# Designing a nanobody against a bacterial isochorismatase-like protein

A phenylalanine in a surface loop marks this site on the target, a bacterial isochorismatase-like domain-containing protein. All structures and binding outcomes here are computed predictions, not measurements.

Target sequence: MTPANAAIVLVDHQPGVLAMASSLPAKTITTNTAVLAKLGEELGIPLVITSTRENLDFLGTNFVEIQKAAPKAYASRIKRAGTLNAFDDKAFVSAVKNTGRPNLIMAGLITDVCLFHSVSSAIKAGYKVYVVADASGSTTTLADAVTYDRMRDMGAIITTTFGVLFELYPNLAIPAGQKAEGIASGAFAQ

Starting nanobody: QVQLVESGGGLVQAGGSLRLSCAASGSNPSLYLMGWYRQAPGKQRELVAAIFRSGKTLYADSVKGRFTISRGNAKNTVYLQMNSLSVEDTAVYYCAAIELSIDFASREMSFTLYWGQGTQVTVSS

This is the structural model for those sequences.
């Protein structure tokens, strides 16, 4: 994948949903999700953000790390009423199609529920899917491991935040690579 | 299905402390969260503090550093320790429990909220 042929899709990164995700430290998930959001906002990769049931105050909206990292994409987020599979929401499907990108970099909460179903539908719709494991999580590490195996069997590539960042921007001598390196350095210091 | 029994409200002077408690009962409660909401006169009910099944906590900005939610030994009881109270904390405080269910036929998540009867907290200046 390249910066010209990929889009970033972030599914249900909300405080109440993050509270279910015990498989990784919460700060690991929020820090890595912010890196992905910054790739969209600062480097121009199309970014689709979605949330579920924001009317429930205990779930909240997409957590503050996303709001700060990608205020434009956050303002345009797809607020779903409760569909588990984001691809069952017509506005979400349209937003992803409107990126015009065949490669999707996907992360979400929780891994074996909303993320799994969304990845499955994206593959069936013909997208090449890269799943960012360290920006995702579920209730147990076993749930993550089993689900990533299922996703891989379906044709998804399981990767990491820094794996994505430096696959997209491998040349650190040019301005885009320097910007990507700056994003990585900021996240690494956290 | 889920029944909530709460206690601990009352009158307190500004700067003082109170501890609220809430016990949940019912057969096979599948609780995602227990917590406290409050409603002051003329205002909407707002989330104050929550403790998730995982043990993670969430606080309203207005109470961070002053209030602490915790779970009791039996894990079906939650406590809200309220320190450094001010007049603006005067409200009816409601215990809440939230049950999560997933309807795979409709492909939707649903949350069922259960409420206690409320306990008055009044902070005098």
């Amino acid at each position: 994948m390249t910066p010209a042929n990929a889009a970033i899709v972030l599914v249900d990164h909300q405080p109440g949903v993050l509270a279910m995700a015990s498989s990784l430290p919460a700060k690991t998930i929020t820090t890595n999700t912010a890196v992905l959001a910054k790739l969209g906002e600062e480097l121009g990769i199309p970014l689709v953000i979605t949330s579920t049931r924001e009317n429930l105050d205990f779930l909240g909206t997409n957590f503050v790390e996303i709001q700060k990292a990608a205020p434009k994409a956050y303002a345009s987020r797809i607020k779903r009423a409760g569909t588990l599979n984001a691809f069952d929401d017509k506005a979400f499907v349209s937003a992803v199609k409107n990126t015009g990108r065949p490669n999707l970099i996907m992360a979400g909460l929780i891994t074996d529920v909303c993320l799994f179903h969304s990845v499955s539908s994206a593959i069936k719709a013909g997208y090449k899917v890269y799943v960012v494991a360290d920006a995702s999580g579920s209730t147990t590490t076993l749930a993550d491991a089993v689900t990533y195996d299922r996703m891989r069997d379906m044709g998804a590539i399981i990767t990491t935040t820094f794996g994505v960042l430096f696959e997209l921007y491998p040349n650190l001598a040019i301005p885009a690579g320097q910007k990507a390196e700056g994003i990585a350095s900021g996240a690494f210091a956290q | 299905q889920v029944q909530l029994v709460e206690s601990g409200g009352g009158l307190v002077q500004a700067g003082g402390s109170l501890r609220l408690s809430c016990a949940a009962s019912g057969s096979n409660p599948s609780l995602y969260l227990m917590g406290w909401y409050r409603q002051a006169p003329g205002k909407q009910r707002e989330l104050v503090a929550a403790i998730f099944r995982s043990g993670k906590t969430l606080y309203a900005d207005s109470v961070k550093g002053r209030f602490t939610i915790s779970r009791g030994n039996a894990k079906n009881t939650v406590y809200l320790q309220m320190n450094s109270l001010s007049v603006e904390d005067t409200a009816v405080y409601y215990c809440a429990a939230i049950e999560l269910s997933i309807d795979f036929a409709s492909r939707e998540m649903s949350f069922t909220l259960y409420w206690g009867q409320g306990t008055q907290v009044t902070v005098s200046s």

Numbering is sequential along each chain, with no antibody scheme. The phenylalanine, target Phe58, starts out surrounded by binder Tyr32, Leu33, Ile98 and Phe111. Each trial is made from and compared with the working design, the best so far, and its mutations are carried forward only where stated.

1. What does F111D do in CDR3? It is predicted to be severely damaging. Binder Phe111 rests against target Leu56, Phe58 and Leu59, whereas the aspartate variant cannot be placed reliably on the target. A short, charged side chain probably suits this hydrophobic patch poorly.

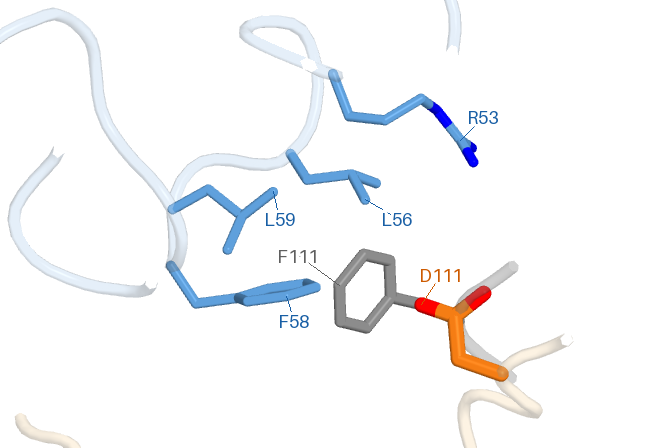
F111D overlaid on the earlier pose near target Arg53, Leu56, Phe58 and Leu59, with the old side chain gray, the new one orange and target residues blue. These views use one predicted model apiece and draw its polar contacts as dashes; the text counts only contacts that most of the models share.

2. How does L58W+I102W fare? It underperforms in silico. In CDR3, Trp102 makes fuller contact with target Leu84 than isoleucine does, but in CDR2, Trp58 loses leucine's faint contact with target Phe58. Tryptophan may be too bulky at one of these positions, though the mutations are not tested separately.

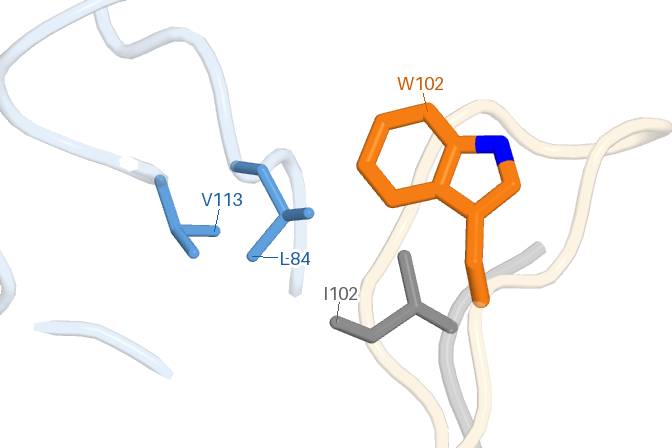
I102W beside target Leu84 and Val113.

3. What follows from I98V+S110I+L113I, all in CDR3? The set is predicted to be advantageous and becomes the working design. Before and after, binder position 98 packs against target Phe58, while positions 110 and 113 graze target Arg53 and Phe58, respectively. These unchanged contacts do not explain the gain.

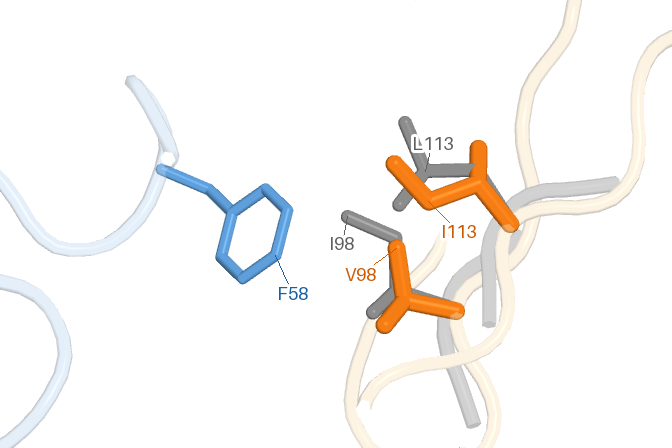
I98V and L113I beside target Phe58.

4. How does the complex respond to M109D+I110W+F111S in CDR3? The mutations are predicted to destabilize it greatly. In the working design, Met109 lies against target Leu84 and hydrogen-bonds through its backbone to target Arg53, while binder Phe111 covers the hydrophobic patch. The variant has no dependable pose, plausibly because both nonpolar anchors become small and polar.

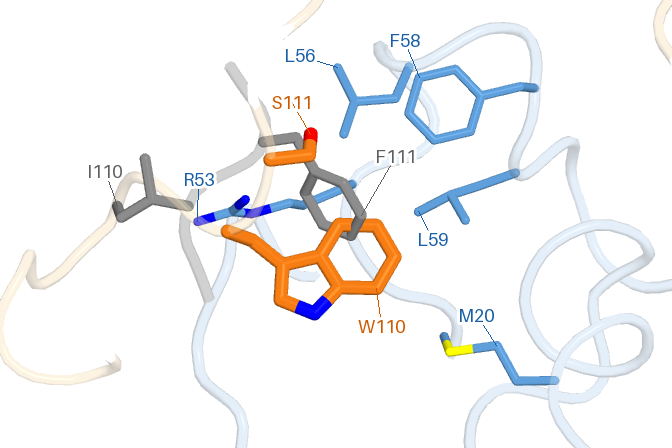
I110W and F111S with target Met20, Arg53, Leu56, Phe58 and Leu59.

5. What is the effect of K56Y+L58S+E108D? It is predicted to be damaging. In CDR2, position 56 shifts from target Ala19 to Pro15, and Ser58 makes no lasting contact. In CDR3, Asp108 loses glutamate's salt bridge to target Arg53 and its packing against Gly82. Aspartate keeps the charge but may lack the reach.

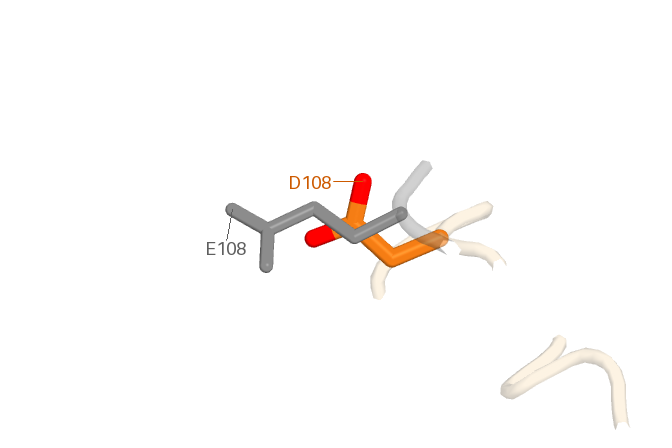
E108D, with the old binder overlaid on the new pose.

6. What happens with L100G in CDR3? The variant underperforms in silico. Binder Leu100 leans on target Met20, and glycine, having no side chain, gives up that contact. Lost hydrophobic packing is a likely cause, perhaps along with a more flexible loop.

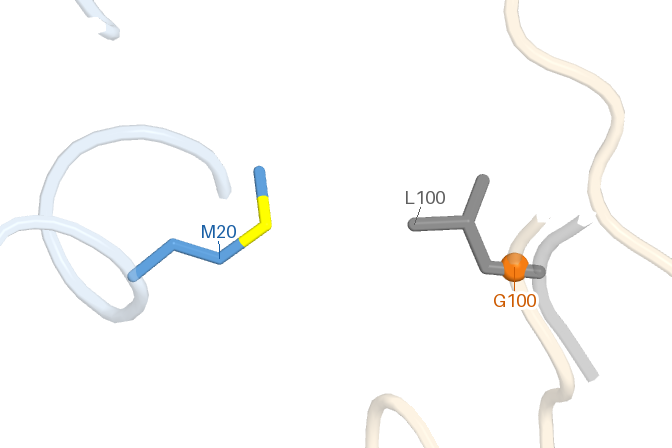
L100G beside target Met20.

7. What does L58M do in CDR2? It is predicted to stabilize the complex and joins the working design. Binder Leu58 only brushes target Asp57 and Phe58, whereas methionine settles against target Pro15 and Phe58. Its longer, unbranched side chain seems to reach nonpolar surface that leucine cannot.

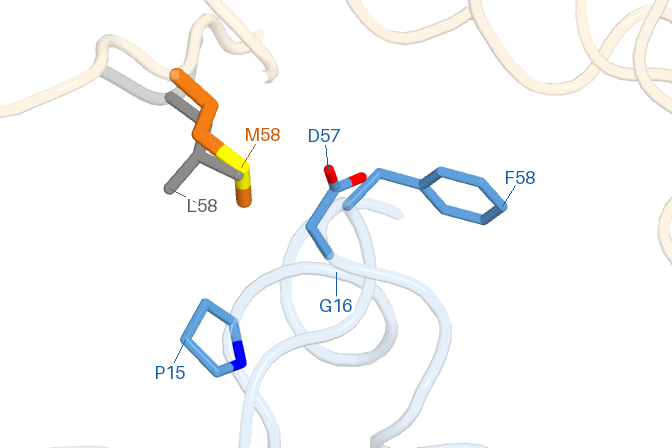
L58M with target Pro15, Gly16, Asp57 and Phe58.

8. How does Y32F+V98I+R107Q compare? It is predicted to be damaging. In CDR1, Phe32 still meets target Met20 and Phe58 but lacks the hydroxyl to bond with the Gly16 backbone. In CDR3, Ile98 keeps its contact, but the salt bridges from binder Arg107 to target Asp88 and binder Glu108 to target Arg53 disappear. Any of these polar losses could contribute.

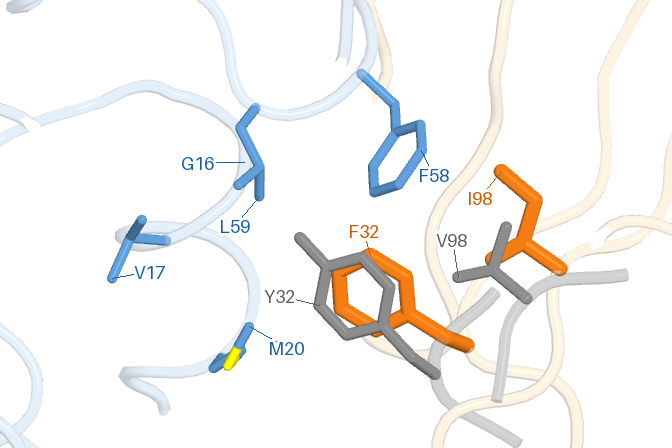
Y32F and V98I with target Gly16, Val17, Met20, Phe58 and Leu59.

9. What comes of N28D+M58I+I110T, one mutation in each CDR? The combination underperforms in silico. Binder position 28 stays off the interface, and position 110 still grazes target Arg53. The likeliest cause is binder Ile58, which loses target Pro15 and only skims Phe58.

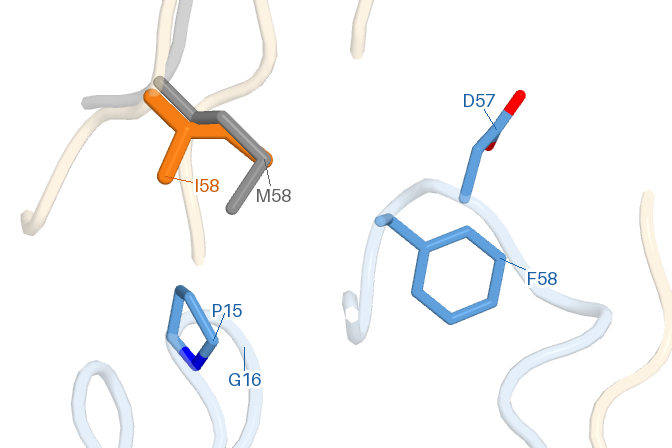
M58I with target Pro15, Gly16, Asp57 and Phe58.

10. What does Y32S+R107Y+E108Q bring? It is predicted to destabilize the complex sharply. Binder Ser32 loses the hydrogen bond to target Gly16 and the packing against Phe58, keeping only a light touch on Met20. Neutral binder Tyr107 and Gln108 cannot form salt bridges with target Asp88 and Arg53. These losses probably add up.

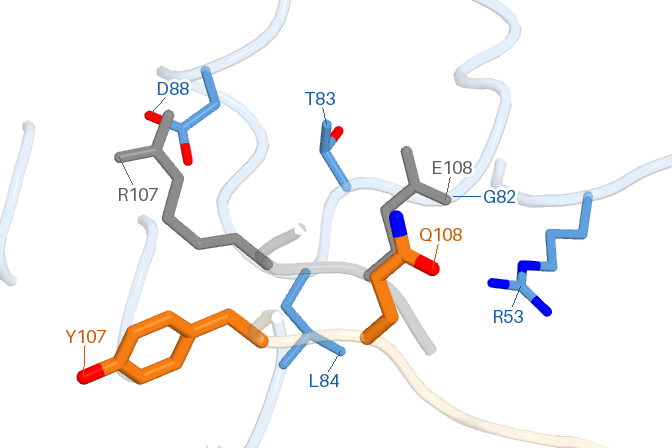
E108Q and R107Y with target Arg53, Gly82, Thr83, Leu84 and Asp88.

11. How does G55R+M58I+E108L fare? It is predicted to be damaging. CDR2 position 55 has no consistent contact before or after, and binder Ile58 keeps target Phe58 but loses Pro15. Binder Leu108 trades the salt bridge to target Arg53 for packing that extends from Gly82 to Thr83. The cost cannot be assigned to one mutation.

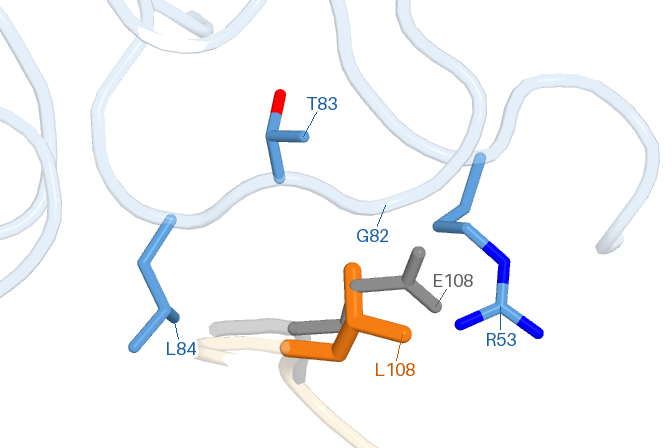
E108L with target Arg53, Gly82, Thr83 and Leu84.

12. What about K56R+I102V? The pair underperforms in silico. Binder Lys56 hydrogen-bonds to the backbone of target Leu18 and rests on Ala19, while arginine hardly reaches Leu18. Binder position 102 has no stable contact either way, and Glu108 loses its salt bridge. Arginine's broader tip may fit less well despite carrying the same charge.

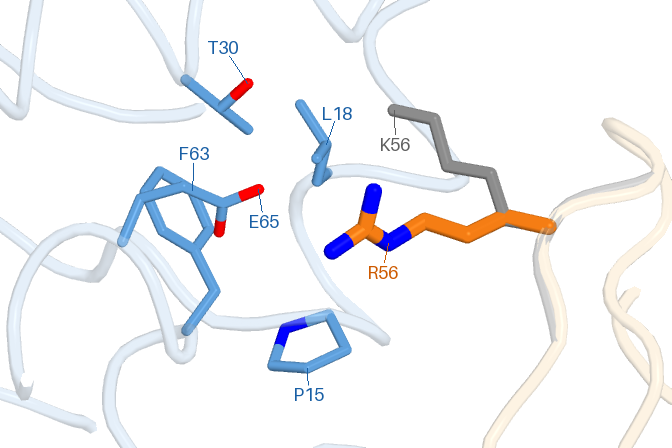
K56R near target Pro15 and Leu18, with the old binder overlaid on the new pose.

13. What does F111S do on its own? It is predicted to be highly damaging. Packing against target Leu56, Phe58 and Leu59 dwindles to faint contact with Arg53 and Leu56, and binder Glu108 loses its salt bridge. Since serine is uncharged, losing the large ring appears sufficient to do serious harm.

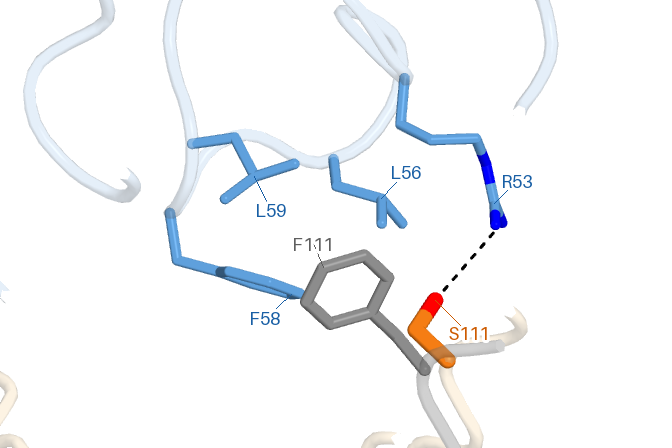
F111S with target Arg53, Leu56, Phe58 and Leu59.

14. What results from E108L+F111Y? The pair outperforms the working design in silico and is carried forward. Binder Tyr111 keeps the hydrophobic patch covered and also lies against target Arg53, while binder Leu108 gives up the salt bridge and contacts target Gly82 and Thr83. Elsewhere, binder Tyr32 gains target Leu59, and Phe52 and the binder's own Arg53 gain target Met20. Broader packing may outweigh the lost charge pair, but neither mutation is isolated.

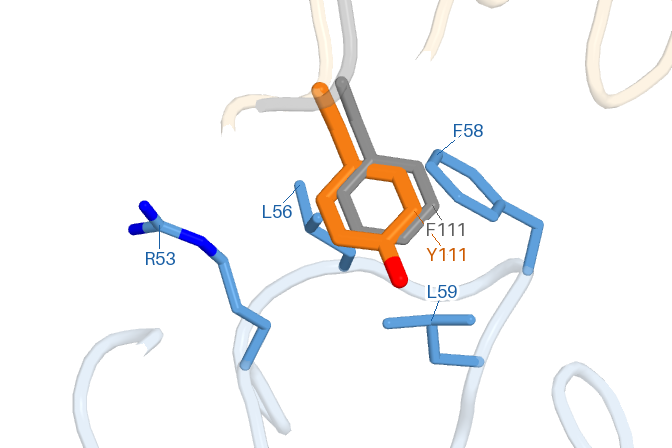
F111Y with target Arg53, Leu56, Phe58 and Leu59.

15. How does the complex respond to F52L+V98M+I102T? The set is predicted to destabilize it heavily. Beforehand, Phe52 in CDR2 covers target Gly16, Ala19 and Met20, while binder Val98 and Ile102 meet target Phe58 and Leu84, respectively. Afterward, no reliable pose emerges, perhaps because separate nonpolar contacts are disturbed together.

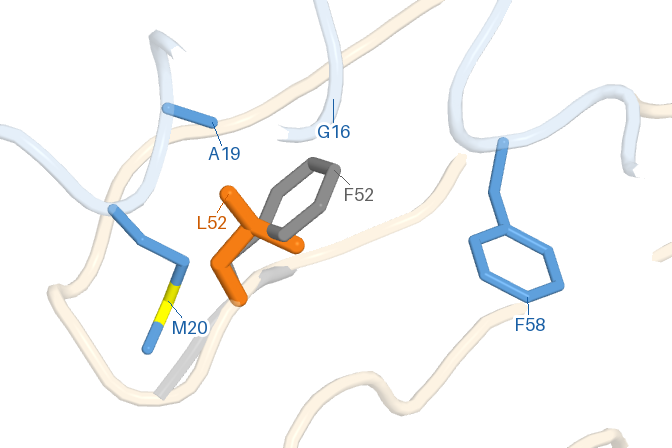
F52L overlaid on the earlier pose near target Gly16, Ala19, Met20 and Phe58.

16. What is the effect of L33W+K56F+Y111I? The variant underperforms by a wide margin in silico. In the working design, Leu33 in CDR1 meets target Phe58, Lys56 meets target Ala19, and Tyr111 covers the hydrophobic patch. The variant's placement is uncertain, so crowding by the new rings and loss of the ring at binder position 111 are only possible explanations.

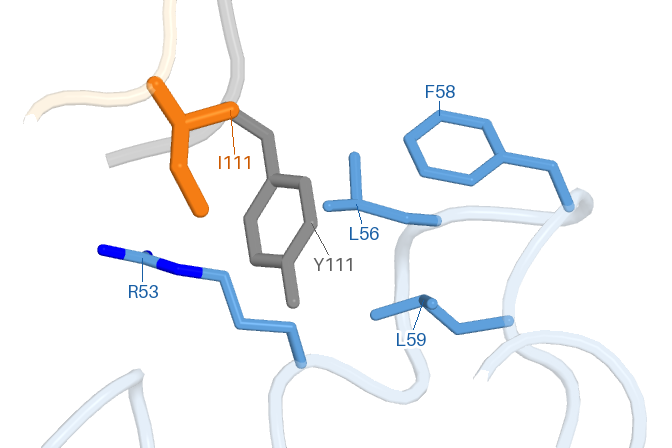
Y111I overlaid on the earlier pose near target Arg53, Leu56, Phe58 and Leu59.

The best design comes from trial 14. It carries L58M+I98V+E108L+S110I+F111Y+L113I and far outperforms the starting nanobody in silico, with a confidently predicted interface.

Final sequence: QVQLVESGGGLVQAGGSLRLSCAASGSNPSLYLMGWYRQAPGKQRELVAAIFRSGKTMYADSVKGRFTISRGNAKNTVYLQMNSLSVEDTAVYYCAAVELSIDFASRLMIYTIYWGQGTQVTVSS

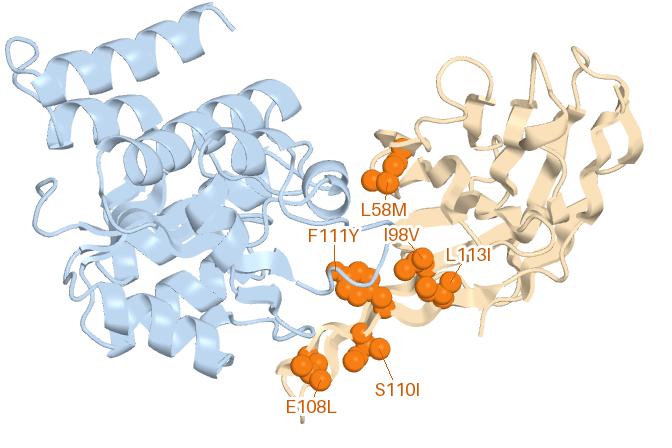
The final complex, with the target pale blue, the binder pale orange and side chains that differ from the start as orange spheres.

The predictions favor a binder that encloses target Phe58 in nonpolar side chains. Binder position 111 calls for an aromatic ring, phenylalanine or tyrosine, over target Leu56, Phe58 and Leu59. Methionine suits binder position 58, where it reaches target Pro15, and leucine suits position 100, against target Met20.

Combined mutations suggest, less firmly, keeping binder Tyr32 for its ring and hydroxyl, Phe52 and Lys56 against the target helix around Ala19, and Arg107 opposite target Asp88. The salt bridge from binder position 108 appears dispensable when Leu108 accompanies Tyr111. The predictions disfavor small polar or charged residues at binder position 111 and glycine at 100, and every variant with tryptophan, serine or isoleucine at 58 also underperforms, though always alongside other mutations.